Designing a nanobody against Streptococcus suis SSU05_1260

The target was the UPF0342 protein SSU05_1260 from Streptococcus suis. All structures and binding effects described here were computed, and none has been checked by experiment.

Target sequence: MSTNIYDIANELERAIRNLPEYKAVEAVKVSVEGNSEAKEILESYISFQKEIQSKLQAGEIPTEADQKKMLDFNKKVQGNPLLTEYFSKQQQLGTYVADLERIIFKPLNELL

Starting nanobody: QVQLVESGGGVVQPGRSLRLSCAASGFTYGSIFDGWYRQAPGKQRELVASIIESGGTTYYADSVKGRFTISRDNSKNTMYLQMNSLKPEDTAVYYCAKLVMPNGGQIVWVWGQGTQVTVSS

Predicted starting complex, target first:
Amino acid sequence: MSTNIYDIANELERAIRNLPEYKAVEAVKVSVEGNSEAKEILESYISFQKEIQSKLQAGEIPTEADQKKMLDFNKKVQGNPLLTEYFSKQQQLGTYVADLERIIFKPLNELL
Amino acid sequence: QVQLVESGGGVVQPGRSLRLSCAASGFTYGSIFDGWYRQAPGKQRELVASIIESGGTTYYADSVKGRFTISRDNSKNTMYLQMNSLKPEDTAVYYCAKLVMPNGGQIVWVWGQGTQVTVSS
């Protein structure tokens, strides 16, 4: 019997795309992209997230200015109903994905 | 829905030790930065010690190097700050903080409520 781990991974990818949580994010993302104010805030926030991730990967400590920017974005998100919904749906999907990651990494963690 | 709870603060004489604890609840993993901050009256909040998840790199402010030690116990989801040889200038409210980056989600900067440390003769 030939088991192809990549075929299993592709099946998982398809299953993720069919999750109600995934479809909810897709739907609200369309609404965000159709609203220029929400779209602009989201694009700026994603760019900021990538900046922070890159700094930490380089060993840089988050600054007070980084913390203030996070607070400013939180205020912008809270003031925008589409973005509030978008991040709420992203959090629900993210919880599901985190559970999957824990399952996938369990055998690897056992070899440490 | 991440919550952080500090404990272990108090009033101590100079030269004594305290151990602060920061218990985390409401998440499984995804912390990319763990830190202890402090804020003395009339001063800006400052980073005292930190751990960056990638590579396990630790940082200590110059004013606490050799006296303070940051550590964590992943089995208890708890971070610690061992503070030895305490000085009056260590008097401050101490906060634990975590930066959590869930996949696909919003970056979450989480703070505890703070615990008072007072060092006086």
């Amino acid at each position: 019997m030939s088991t192809n781990i990549y075929d299993i991974a592709n099946e998982l990818e398809r299953a993720i795309r069919n999750l109600p949580e995934y479809k909810a994010v897709e739907a609200v993302k369309v609404s965000v992209e159709g609203n220029s104010e929400a779209k602009e805030i989201l694009e700026s926030y994603i760019s900021f997230q990538k900046e922070i991730q890159s700094k930490l990967q380089a060993g840089e400590i988050p600054t007070e200015a980084d913390q203030k920017k996070m607070l400013d974005f939180n205020k912008k998100v809270q003031g925008n109903p589409l973005l509030t919904e978008y991040f709420s749906k992203q959090q629900q999907l993210g919880t599901y994905v985190a559970d999957l990651e824990r399952i996938i990494f369990k055998p690897l963690n056992e070899l440490l | 829905q991440v919550q952080l709870v500090e404990s272990g603060g108090g009033v101590v004489q100079p030269g004594r030790s305290l151990r602060l604890s920061c218990a985390a609840s409401g998440f499984t993993y995804g912390s990319i930065f763990d830190g202890w901050y402090r804020q003395a009256p009339g001063k800006q909040r400052e980073l005292v010690a930190s751990i960056i998840e990638s590579g396990g790199t630790t940082y200590y402010a110059d004013s606490v190097k050799g006296r303070f030690t940051i550590s964590r116990d992943n089995s208890k989801n708890t971070m610690y700050l061992q503070m030895n040889s305490l000085k009056p200038e260590d008097t401050a409210v101490y906060y634990c903080a975590k930066l959590v980056m869930p996949n696909g989600g919003q970056i979450v900067w989480v703070w505890g409520q703070g615990t008072q440390v007072t060092v006086s003769s």

Numbering runs sequentially along each chain, without an antibody scheme. In the starting model, CDR3 lay against the target's helices. Binder Q106 sat against target Y45 and F87 and hydrogen-bonded to N74, while binder I107 touched target Q49 and M70 and made a backbone hydrogen bond to Y45. Binder W109 covered target P62, Q67 and M70. A second patch, from target L56 into the G59–P62 loop, was met by binder I32, F33, L47, I52 and Y59.

Step 1. With S50→L and G105→L, the nanobody was predicted to bind much more weakly. Binder S50 had grazed target I61, and the G105 backbone had hydrogen-bonded to target Q49. The variant had no reliable pose, so contacts could not explain the loss, although the glycine site may have lacked room for leucine. The starting sequence remained the working design.

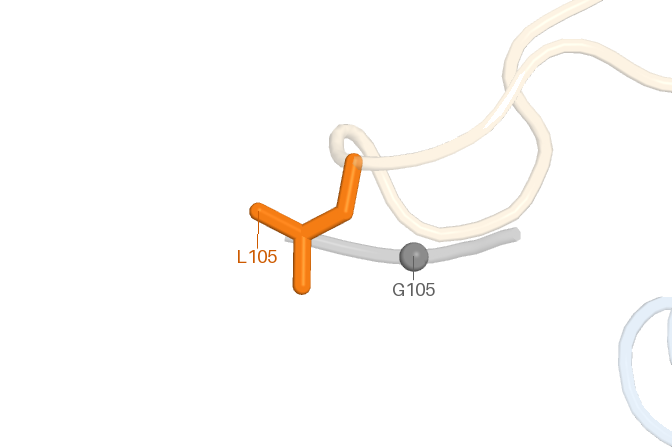
G105→L is shown with the old binder laid onto the new pose, old side chain gray and new orange; target residues, blue in close-ups, are too distant to draw here. Each close-up shows one of several predicted models, with close polar atoms joined by dashes; the text counts only contacts that most of the models share.

Step 2. G105→H with I107→S was predicted to impair binding and was dropped. No dependable pose emerged. Serine would offer little to replace isoleucine's packing against target Q49 and M70, but losing binder G105 again was an equally plausible cause.

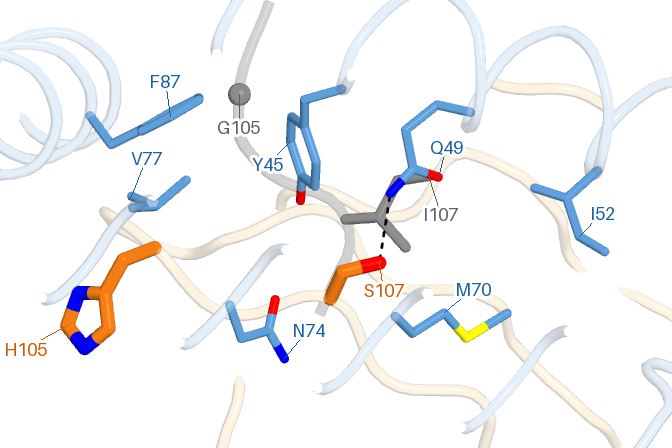
I107→S and G105→H are shown with target Y45, Q49, I52 and M70.

Step 3. S50→Y and Q106→L made the modelled interaction stronger, and both entered the working design. Binder Y50 lay against target I61, which serine had only brushed, and hydrogen-bonded to the target G59 backbone. Binder L106 gave up the hydrogen bond to target N74 but packed among Y45, N74, V77 and F87. Better coverage of nonpolar surface at either site probably outweighed the losses, which included the binder G105 bond to target Q49.

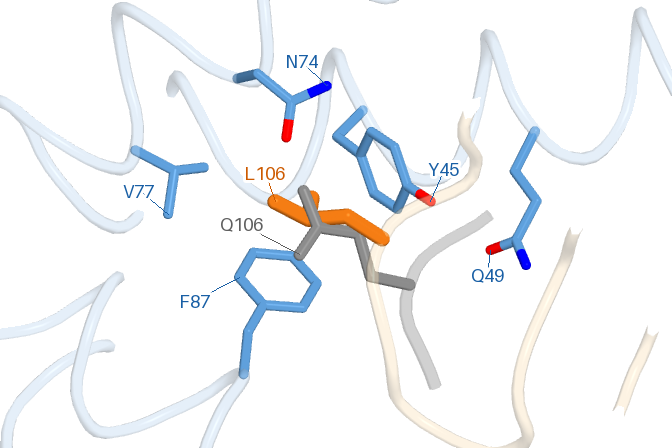
Q106→L is shown among target Y45, Q49, N74, V77 and F87.

Step 4. F27→S, I52→L and M101→Q left predicted binding about the same and were not kept. Binder positions 27 and 52 made only glancing contact before and after. At binder 101, packing against target Q49 and Q53 became a hydrogen bond to Q49. That may have been an even trade, since a polar group must give up bonds to water to make one at an interface.

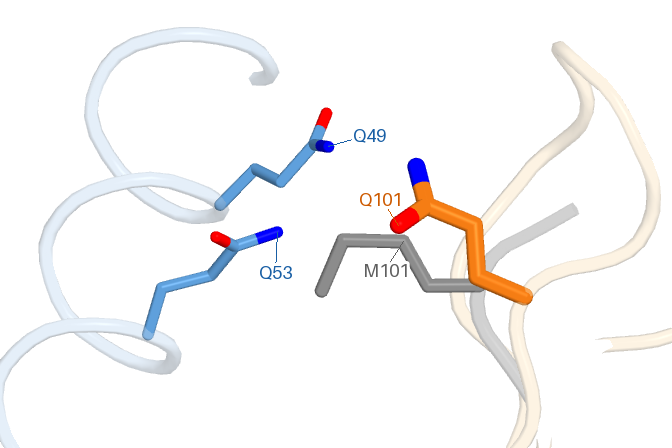
M101→Q is shown beside target Q49 and Q53.

Step 5. The variant carrying M101→L, N103→P and W109→F was expected to be a stronger binder and became the working design. Contacts explained little: binder 101 kept target Q49 but lost Q53, 103 stayed on target G94, and 109 stayed on target P62 and Q67. Binder L99 did gain target P62. Proline may have steadied CDR3 by restricting its backbone, but its effect was not isolated.

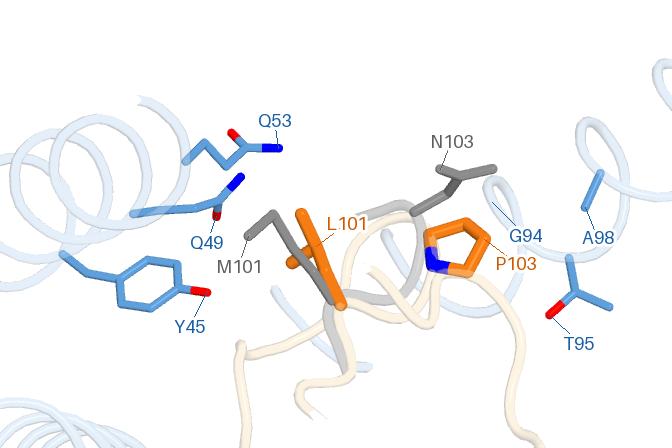
N103→P and M101→L are shown with target Q49, Q53, G94 and T95.

Step 6. After I52→W and V108→M, the modelled interaction got weaker, so neither was retained. Binder W52 added target I61 to its L56 contact, while position 108 still only skimmed the surface. A hydrogen bond and a salt bridge appeared elsewhere, but binder L47, L101 and I107 lost packing against target I61, Q49 and Y45, respectively. The larger side chains may have shifted the overall fit.

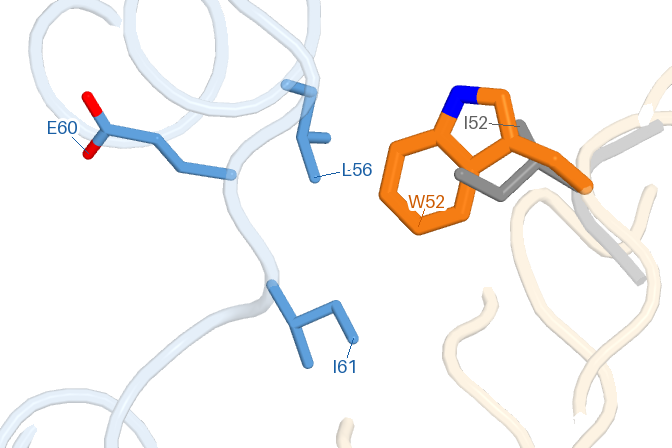
I52→W is shown with target L56, E60 and I61, the old binder laid onto the new pose.

Step 7. Y29→K and L106→V made no appreciable difference to predicted binding, and the working design stood. Binder 29 exchanged packing against target A98 and a hydrogen bond to target R102 for a salt bridge with target D99. The shorter binder V106 held target Y45 and F87 but no longer reached N74 or V77. The two aromatic contacts may have been enough, or the lysine may have compensated.

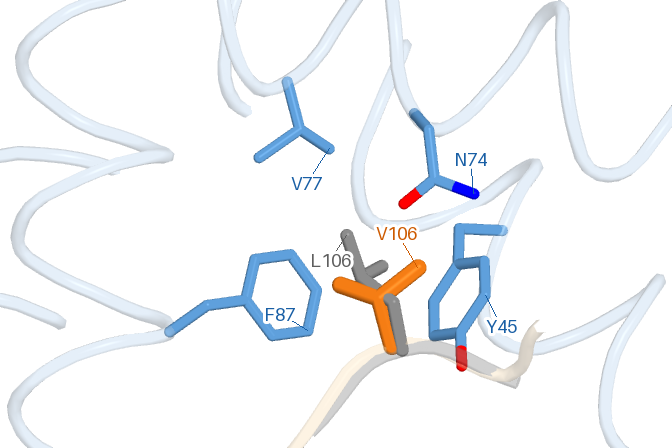
L106→V is shown with target Y45, N74, V77 and F87.

Step 8. I32→L together with S54→V was predicted to improve binding, and both were carried forward. Binder 32 stayed against target L56. Binder V54 settled onto target Q57, which serine had hardly reached, and binder I52 gained target I61. The pair probably fitted this helix end more snugly, as even a polar residue like glutamine offers methylene groups to pack against.

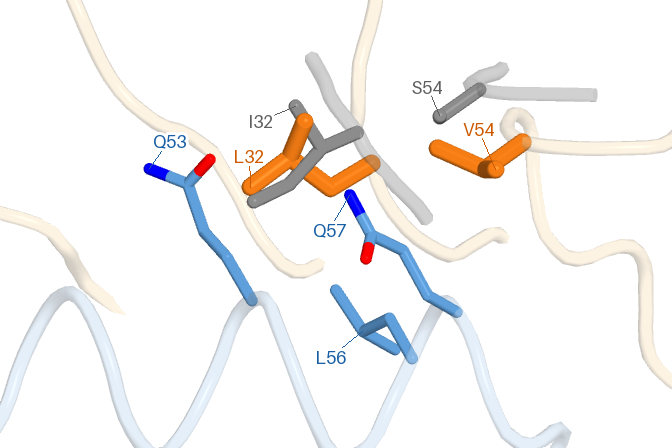
I32→L and S54→V are shown beside target Q53, L56 and Q57.

Step 9. With T28→N and I107→L, the nanobody was predicted to bind slightly more tightly, and both substitutions were kept. Binder 28 had no consistent target contact in either form. Binder L107 preserved the backbone bond to target Y45 and contact with target I52 and M70, while its other packing moved from Y45 to Q49. Binder L99 lost target L56 and P62, so the contacts gave no clear reason for the small gain.

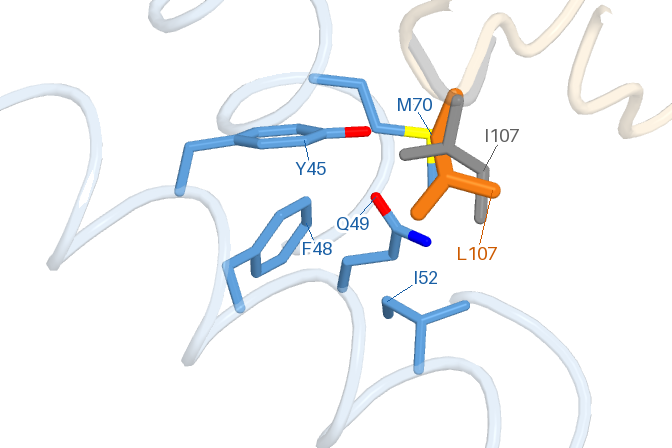
I107→L is shown among target Y45, F48, Q49, I52 and M70.

Step 10. V54→Q and L101→Y made the modelled interaction far weaker and were discarded. Binder V54 had by now rested on both target L56 and Q57, whereas glutamine only grazed them. Binder Y101 kept its packing against target Q49 and added a hydrogen bond, but binder L107 lost target M70. Looser packing at these sites probably mattered more than the new bond or the added contacts with the target loop.

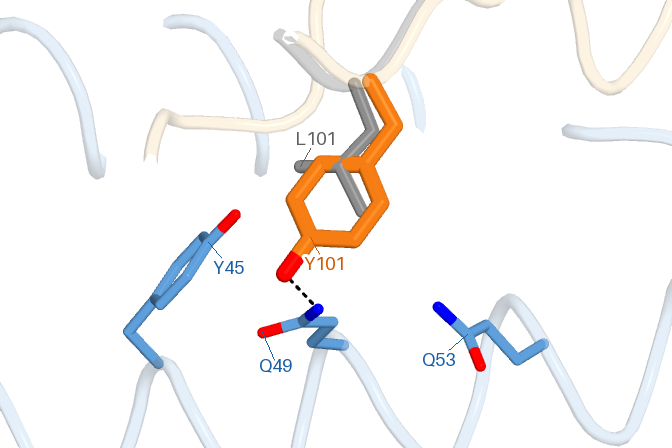
L101→Y is shown with target Y45, Q49 and Q53.

Step 11. F33→W, Y50→S and L106→P were expected to give a weaker binder and were not adopted. Binder W33 spread from target I61 onto L56 and P62, but S50 scarcely reached I61. Binder P106 kept only target Y45 and F87. Valine had done the same in step 7 with no net penalty, so the cause may instead have been proline's backbone constraint, the missing tyrosine or the bulky tryptophan.

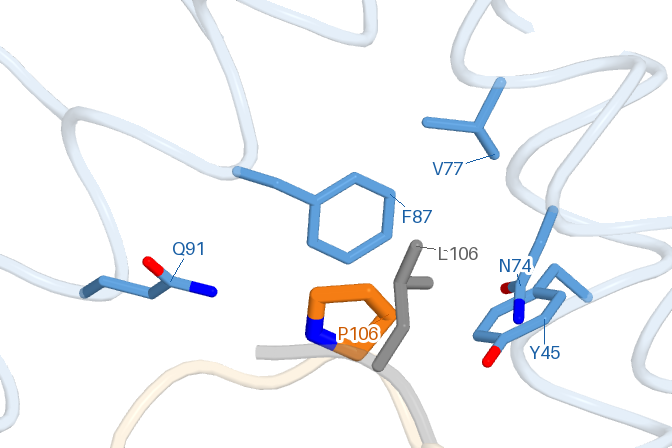
L106→P is shown with target Y45, N74, V77, F87 and Q91.

Step 12. V54→A plus P103→G was predicted to impair binding, leaving the working design unchanged. Binder A54 kept target Q57 but lost L56. Binder G103 traded proline's packing against target G94 for faint contacts along that helix. New hydrogen bonds to target T95 and Y45 elsewhere apparently did not make up for reduced packing and, possibly, a more flexible CDR3.

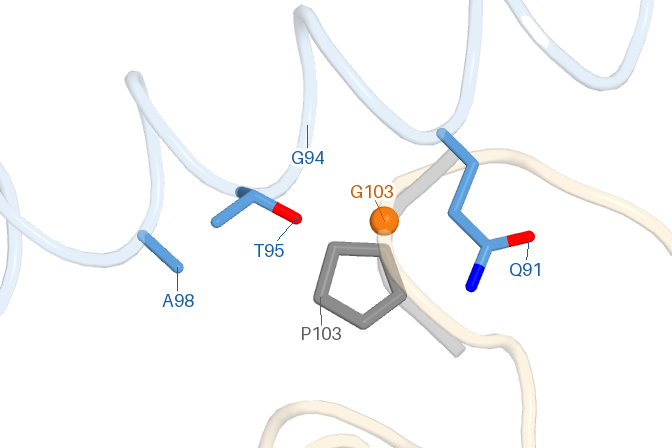
P103→G is shown beside target Q91, G94, T95 and A98.

Step 13. The F33→W and G104→T variant was predicted to bind far more weakly and was set aside. Binder F33 had rested on target I61, and G104 had skimmed target F87, Q90, Q91 and G94. The new pose was too uncertain to interpret. Because W33 had been compatible with a defined pose in step 11, crowding or backbone strain from threonine was the likelier explanation.

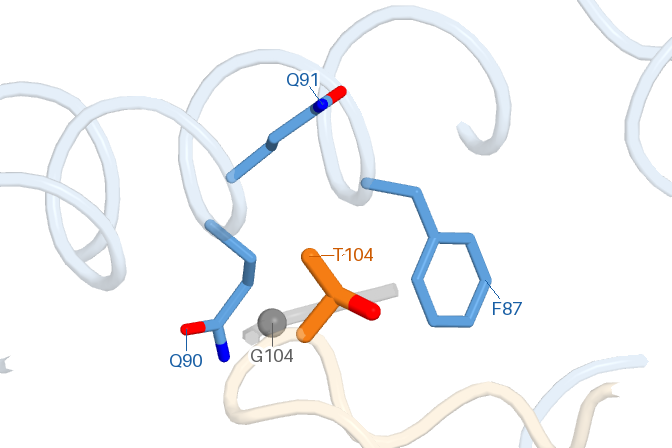
G104→T is shown with target F87, Q90 and Q91.

Step 14. P102→Q and L106→E greatly weakened the modelled interaction and were rejected. The nanobody took a different pose, in which neither new residue held a consistent contact. Binder P102 had only brushed target Q91, but L106 had sat among target Y45, N74, V77 and F87. Burying a charge in that mostly nonpolar site would probably be costly, and removing proline may also have altered the loop.

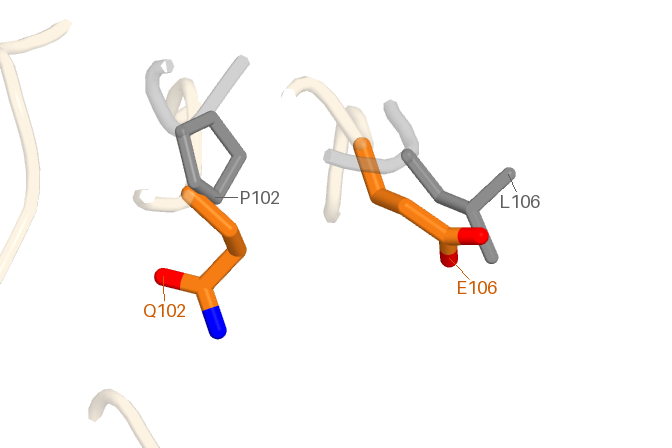
L106→E and P102→Q are shown with the old binder laid onto the new pose and no target residue near enough to draw.

The best design overall came from step 9. It carried T28→N, I32→L, S50→Y, S54→V, M101→L, N103→P, Q106→L, I107→L and W109→F, had a confidently modelled interface, and was predicted to bind far more tightly than the start.

Final sequence: QVQLVESGGGVVQPGRSLRLSCAASGFNYGSLFDGWYRQAPGKQRELVAYIIEVGGTTYYADSVKGRFTISRDNSKNTMYLQMNSLKPEDTAVYYCAKLVLPPGGLLVFVWGQGTQVTVSS

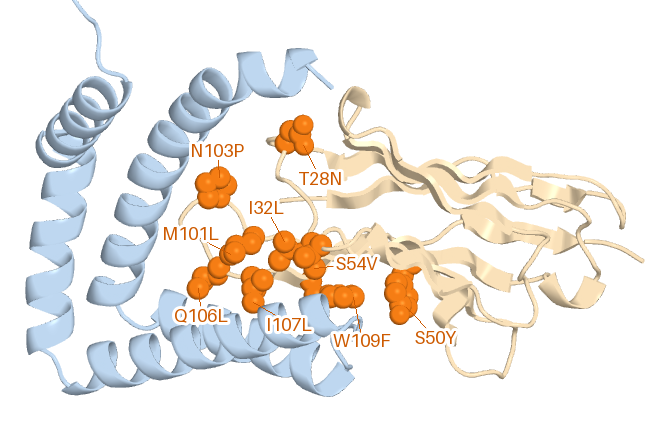
The final complex is shown with the target pale blue, the binder pale orange and side chains that differ from the start as orange spheres.

Overall, the predictions favored close, largely nonpolar packing on two patches, though substitutions always came in groups and single-position preferences are inferences. On the helices, they favored an aliphatic binder residue at 106 against target Y45 and F87, and leucine at 107 against target Q49, I52 and M70, with its backbone bonded to Y45. Binder L99, L101, P103 and F109 supported these, and framework W111 hydrogen-bonded to target Q67. Around target L56, Q57 and I61, they favored medium-sized aliphatic residues at binder 32, 52 and 54, with aromatic F33 and Y50.

The predictions disfavored variants that replaced binder G104 or G105, put charge or proline at 106 or serine at 107, swapped V54 for alanine or glutamine, or placed tryptophan at 33 or 52. Extra hydrogen bonds were no reliable route to tighter predicted binding when existing packing was lost.